Designing a nanobody against Rv1847

The target is Rv1847, a putative bacterial esterase. The site considered here spans one face of a helix, a neighboring strand and several surrounding loops.

Target sequence: MQPSPDSPAPLNVTVPFDSELGLQFTELGPDGARAQLDVRPKLLQLTGVVHGGVYCAMIESIASMAAFAWLNSHGEGGSVVGVNNNTDFVRSISSGMVYGTAEPLHRGRRQQLWLVTITDDTDRVVARGQVRLQNLEARP

Starting nanobody: EVQLQASGGGLVQAGGSLRLSCAASRSIDDLLMHGWYRQAPGKQRELVASIFIFGITYYPDSVKGRFAISRDNAENTVYLQMNSLKPEDTAVYYCNTYDPDFEGFWGQGTQVTVSS

This is the structural model for those sequences.
Amino acid sequence: MQPSPDSPAPLNVTVPFDSELGLQFTELGPDGARAQLDVRPKLLQLTGVVHGGVYCAMIESIASMAAFAWLNSHGEGGSVVGVNNNTDFVRSISSGMVYGTAEPLHRGRRQQLWLVTITDDTDRVVARGQVRLQNLEARP
Amino acid sequence: EVQLQASGGGLVQAGGSLRLSCAASRSIDDLLMHGWYRQAPGKQRELVASIFIFGITYYPDSVKGRFAISRDNAENTVYLQMNSLKPEDTAVYYCNTYDPDFEGFWGQGTQVTVSS
């Protein structure tokens, strides 16, 4: 798939799944993250509502980037890897924008837990998930 | 592997400005994050600016509104514009980056000294 007109070409190479979904980060730092996604027809499942997997993917990516930003706010190096994603689907929608907001529940030496809430254009919750991530040491 | 060279430090009066440069040995198009950190003698290293591959920036409250990070992908360089400098901004400044495998790379420091 071609990158969108508004995406830099490197993003479809370095973050190809987020680029395919159309996920756009709008805030990112050690204490949280925000992102948005325009619901396109290709994201709908058989009955015409957004596929729940889209929300799982959004939640995973938003939590992972927030966790990475926090881990590296001290400059120690390293990465994070998701080890559990528990997402509840709350409301069906078929169009419009969705917005994700990550907030920390636990940021530890070995693991992090983040809550990501997905809302629609009228600020109603459409999905919510907790992601547990393992902190990994930088490679030698 | 990415080699980084930080430069642009120096002595400046309070209220003045400096621009730090972080030149990379390769293209920065696909690097995930760039950060500027500082460390004053006897203090812990602290993040003062970061820019992520998709262009989002972050600043702690201590420098927000005074410091600005930017990328020049054509020159493989990341900049830190520091305005309204204060004596407490005196520190060695370091830049770093992370590649697509989350491997981190650091430049050597450049000294910034702000006189009263």

Numbering runs sequentially along each chain rather than following an antibody scheme. On the target, the helix presents Met65, Phe68, Ala69, Asn72 and Ser73, and the strand contributes Phe25 through Gly29. Each trial swaps binder residues in the best design so far and is compared with that design. All structures and outcomes here are computed, and none has been checked by experiment.

Problem: What do the swaps D29T+Y98R, in the binding loops CDR1 and CDR3, do to the starting nanobody?

Solution: Predicted binding improves, and both are kept. Binder position 29 has no steady contact before or after. Like the tyrosine, Arg98 lies against target Phe68 and hydrogen-bonds to Asn72, but it trades contact with Gly77 for a hydrogen bond to the Glu76 backbone. The pose shifts, bringing binder Leu32 onto the helix. This trial alone cannot divide the credit.

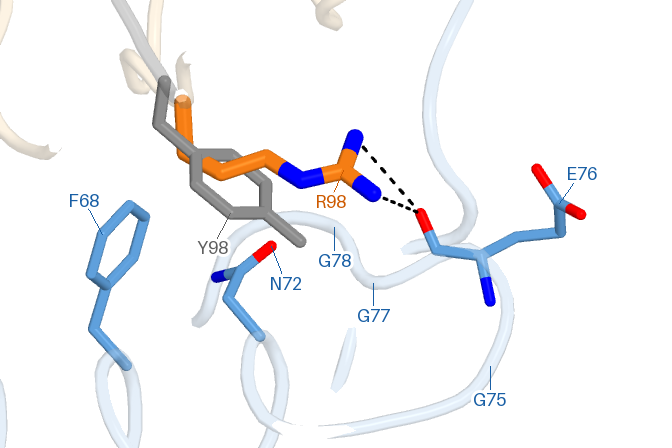
Y98R beside target Phe68, Asn72 and Glu76, with the old side chain gray, the new one orange and target residues blue. Each close-up shows one of several predicted models, with close polar atoms joined by dashes; only those that persist from model to model count as bonds in the text.

Problem: How does L32A+F52I, in CDR1 and CDR2, fare?

Solution: The calculation strongly disfavors it. Binder Leu32 rests on target Met65 and Phe68, and binder Phe52 on target Leu28 and Ala69. Smaller side chains may underfill this hydrophobic surface, but the variant cannot be placed reliably, so its contacts are unknown.

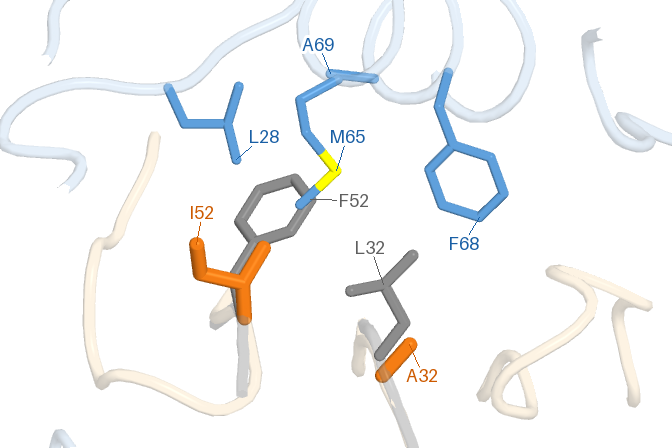
L32A+F52I overlaid on the earlier pose, near target Leu28, Met65, Phe68 and Ala69.

Problem: What follows from F54L+Y58T, both in CDR2?

Solution: Predicted binding falls sharply. Binder Phe54 meets target Val15, Phe25 and Met65, while binder Tyr58 covers target Gly29 and Pro30. With both rings removed, no dependable pose emerges, perhaps because too much packing surface is lost.

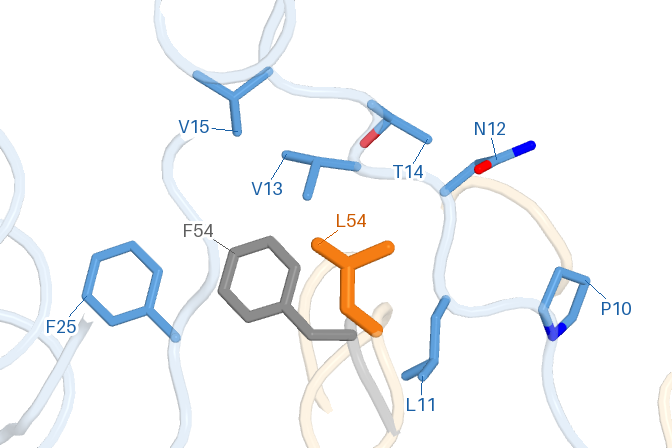
F54L overlaid on the earlier pose, near target Leu11, Val15 and Phe25.

Problem: What happens with F54L+R98Y, which spans CDR2 and CDR3?

Solution: This pair is heavily disfavored by the calculation. It alters both the hydrophobic contact at target Phe25 and the side chain that reaches target Glu76. The modelled placement is too uncertain to show what replaces either.

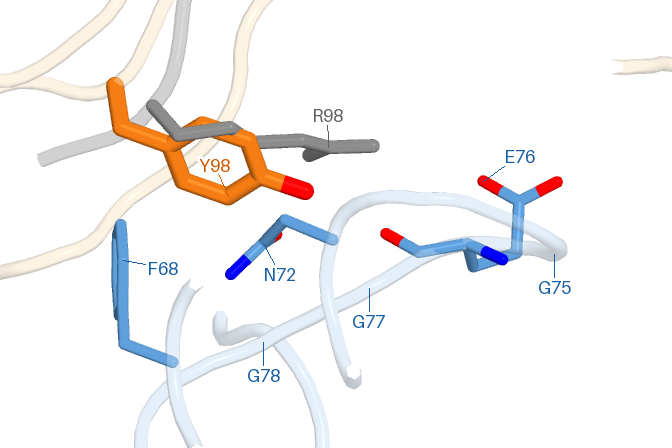
R98Y overlaid on the earlier pose, near target Phe68, Asn72 and Glu76.

Problem: How does the design respond to F54L+I56G in CDR2?

Solution: Predicted binding is greatly reduced. Binder Ile56 lies along the target strand from Phe25 to Leu28. Glycine has no side chain to put there and may loosen the loop, though without a trustworthy pose its share of the loss is unclear.

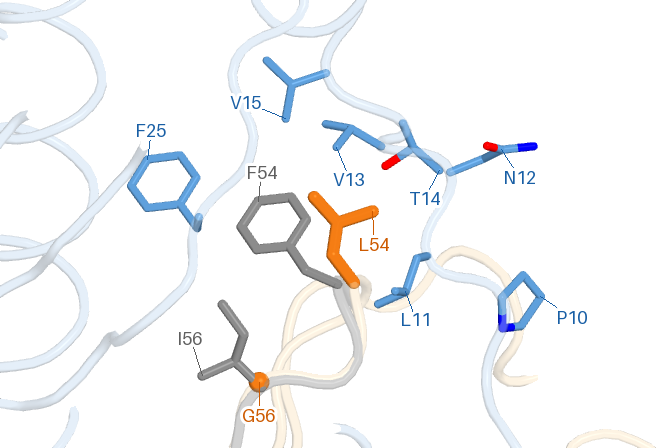
F54L+I56G overlaid on the earlier pose, near target Val13, Val15 and Phe25.

Problem: What does Y58F+R98Y do?

Solution: The calculation disfavors it by a wide margin. Lacking the hydroxyl, binder Phe58 keeps target Pro30 but leaves Gly29 for Ser73 and His74 as the pose shifts. Binder Tyr98 still touches target Phe68 and Asn72 but makes neither of arginine's hydrogen bonds. Either swap could contribute.

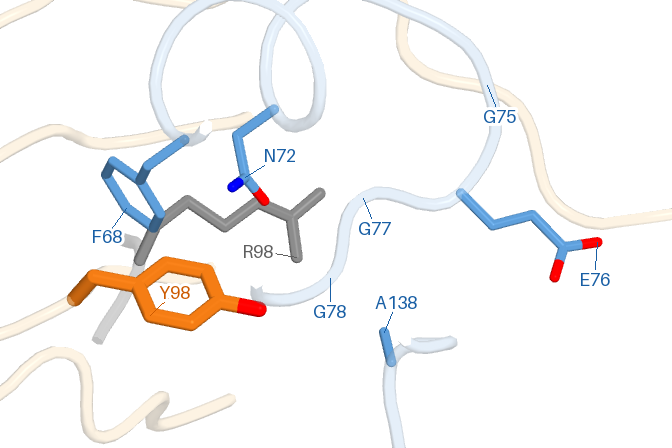
R98Y with target Phe68, Asn72, Glu76 and Ala138.

Problem: What is the effect of F54L alone?

Solution: It produces a large drop in predicted binding. No reliable pose remains, so this swap could by itself account for the losses in the earlier pairs containing it. Leucine is also hydrophobic, which suggests that the patch around target Val15 and Phe25 needs the size or flat shape of a ring.

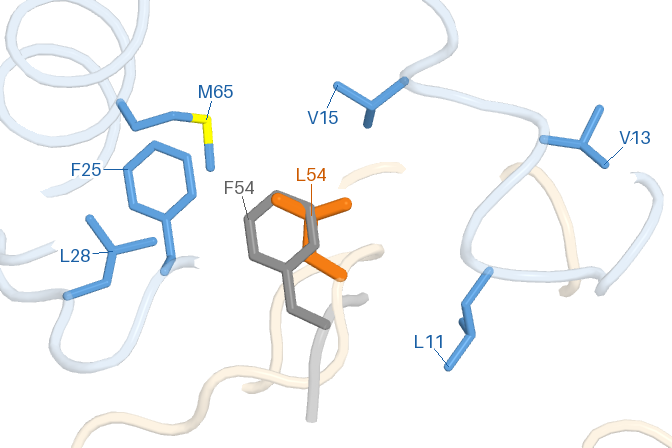
F54L among target Val15, Phe25, Leu28 and Met65.

Problem: What comes of F52Y, which adds a hydroxyl in CDR2?

Solution: The calculation favors it, and it joins the best design so far. Binder Tyr52 keeps the ring's contacts with target Leu28 and Ala69. The pose shifts, and binder Leu32 and Phe54 leave target Met65. No new hydrogen bond appears, so the contacts do not explain the gain.

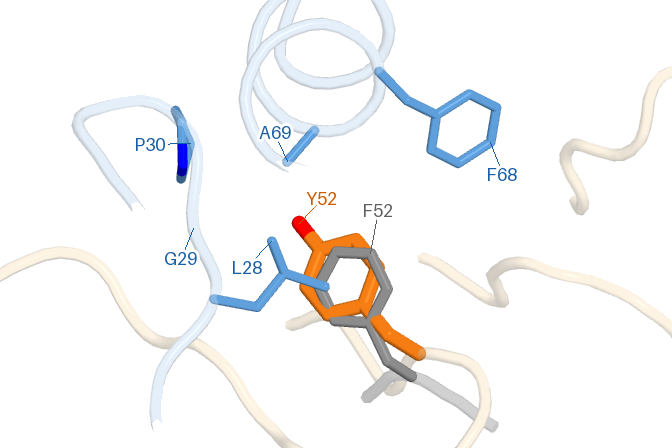
F52Y beside target Leu28, Pro30 and Ala69.

Problem: With binder Tyr52 in place, how does F54L+R98Y fare?

Solution: Predicted binding is again much reduced. The ring on target Val15 and Phe25 and the arginine reaching target Glu76 are both gone, and no convincing pose is found. Binder Tyr52 apparently cannot compensate.

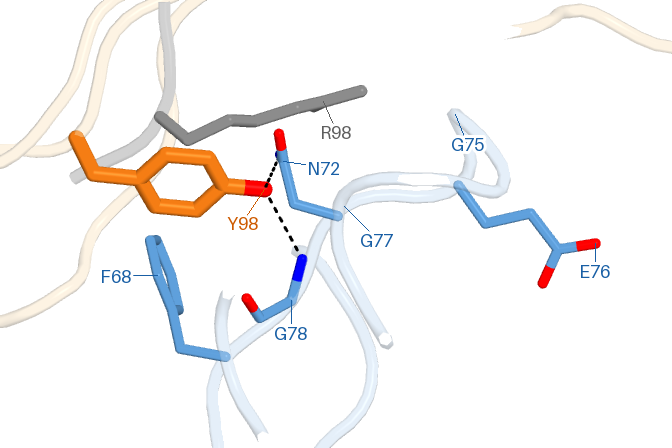
R98Y near target Phe68, Asn72 and Gly75 through Gly78.

Problem: What does R98Y do on its own?

Solution: It is strongly disfavored by the calculation. Tyrosine keeps the packing on target Phe68 and the hydrogen bond to Asn72, but loses the Glu76 backbone. The shifted binder gains framework contacts with target Gly75 while giving up some on the helix. Arginine's flexible reach and multiple hydrogen-bond donors probably suit this junction of helix and loop.

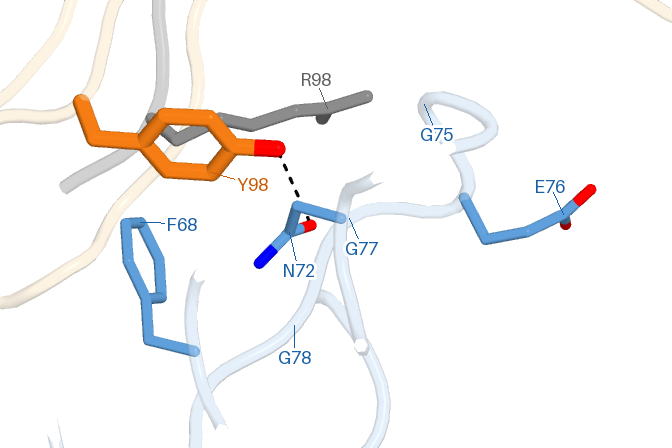
R98Y beside target Phe68, Asn72, Gly75 and Glu76.

Problem: What about T29S+R98Y?

Solution: Predicted binding drops steeply. Binder Thr29 only grazes target Asn12 and Val13, and serine makes no lasting contact. Binder Tyr98 sits against target Phe68 and Asn72 without arginine's hydrogen bonds. Given the previous trial, R98Y is the likelier cause.

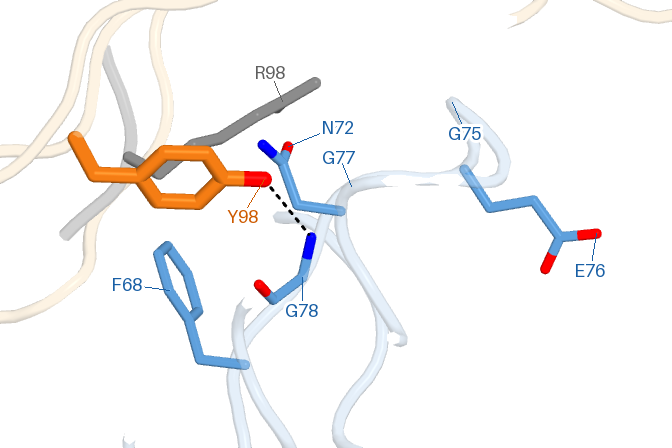
R98Y with target Phe68, Asn72, Glu76 and Gly77.

Problem: How does I56V+Y58D, in CDR2, compare?

Solution: Predicted binding is reduced. In a shifted pose, binder Val56 touches target Gly29 instead of Phe25 through Leu28. Binder Asp58 merely brushes target Pro30 and Ser73, where tyrosine covered Gly29 and Pro30. A shorter branch and a small charged group plausibly cover this surface less well, though neither swap is tested alone.

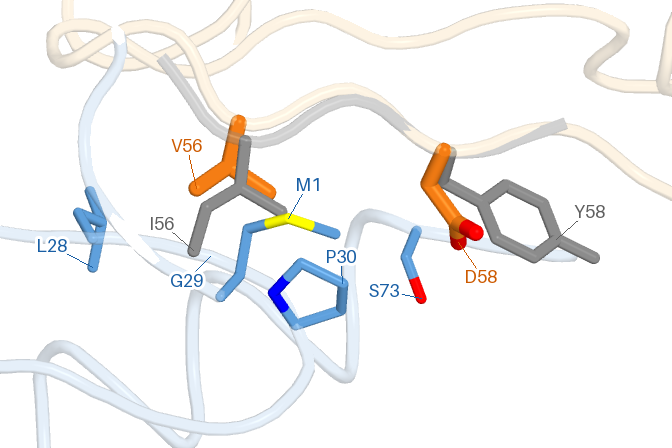
I56V+Y58D near target Leu28, Gly29, Pro30 and Ser73, with the old binder overlaid on the new pose.

Problem: What results from R98Q+E103Y in CDR3?

Solution: The calculation rates it far lower. Binder Gln98 keeps target Phe68 and the hydrogen bond to Asn72, and bonds to the backbone of Gly78 instead of Glu76. Binder Tyr103 still touches target Arg139 but loses glutamate's hydrogen bond to its backbone. Removing a negative charge beside that arginine may add to the cost.

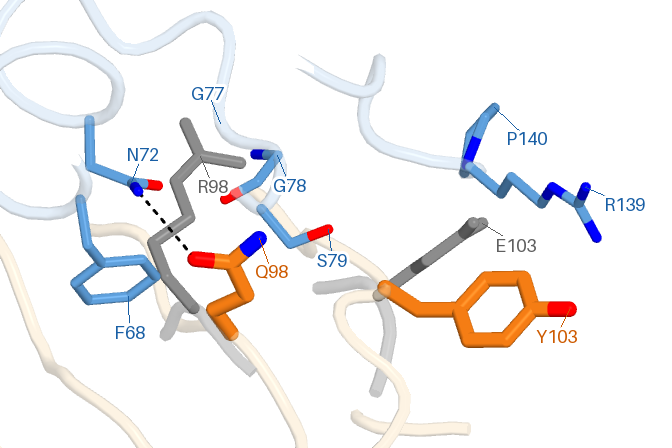
R98Q+E103Y with target Phe68, Asn72, Gly78 and Arg139.

Problem: What happens when CDR2 takes Y52I+G55E?

Solution: The predicted loss of binding is large. Isoleucine removes the ring from target Leu28 and Ala69, while glutamate adds bulk and charge where binder Gly55 just skims target Leu11. Either might disturb the fit, and the pose is too uncertain to tell.

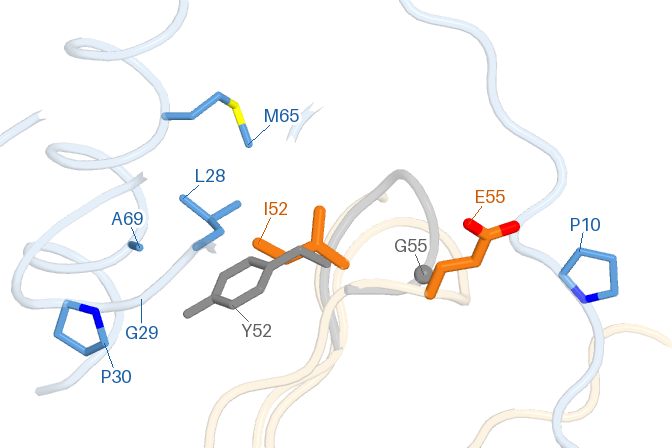
Y52I+G55E overlaid on the earlier pose, near target Pro10, Leu28 and Ala69.

Problem: How does Y52G+R98A fare?

Solution: It is heavily disfavored by the calculation. The swaps remove the ring on target Leu28 and Ala69 and the group that bonds to target Asn72 and Glu76. No credible pose results, as might be expected if both serve as anchors.

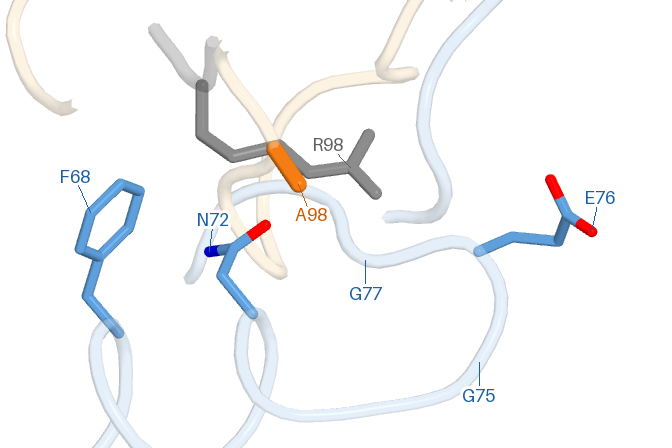
R98A overlaid on the earlier pose, near target Phe68, Asn72 and Glu76.

Problem: What does R98Q do by itself?

Solution: It reduces predicted binding. Here binder Gln98 only rests against target Asn72, losing Phe68 and both hydrogen bonds. Glutamine is polar but shorter and uncharged, so polarity alone seems insufficient. The loss is smaller than with R98Q+E103Y, suggesting that E103Y carries a cost in that pair.

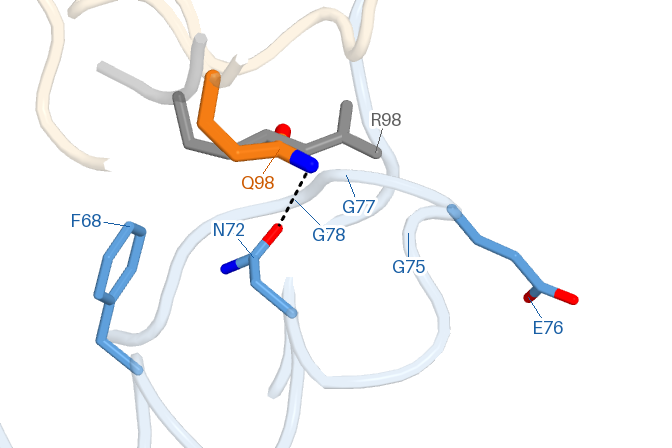
R98Q beside target Phe68, Asn72 and Glu76.

The best design overall carries D29T+F52Y+Y98R. The calculation strongly favors it over the start, although confidence in its predicted interface is only moderate.

Final nanobody: EVQLQASGGGLVQAGGSLRLSCAASRSITDLLMHGWYRQAPGKQRELVASIYIFGITYYPDSVKGRFAISRDNAENTVYLQMNSLKPEDTAVYYCNTRDPDFEGFWGQGTQVTVSS

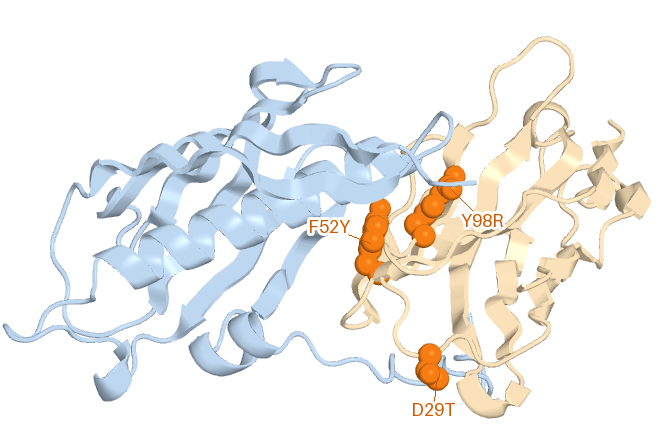
The whole final complex, with the target pale blue, the binder pale orange and the side chains from D29T+F52Y+Y98R as orange spheres.

Against this target, the predictions favor hydrophobic packing from CDR2 combined with hydrogen bonds from CDR3. Single swaps give the clearest evidence. At binder position 54, phenylalanine is much preferred to leucine against target Val15 and Phe25. At position 52, tyrosine is preferred to phenylalanine against target Leu28 and Ala69. At position 98, arginine outranks tyrosine and glutamine, and only arginine links target Phe68 and Asn72 with the Glu76 backbone.

Paired swaps give less direct support for keeping binder Ile56 along the target strand, binder Tyr58 over target Pro30, binder Leu32 on target Phe68 and binder Glu103 beside target Arg139. Binder position 29 makes little contact, and its own effect is unresolved. The predictions argue against replacing the CDR2 rings with aliphatic or small side chains, trimming the residues that cover the strand, and giving up the binder's Arg98.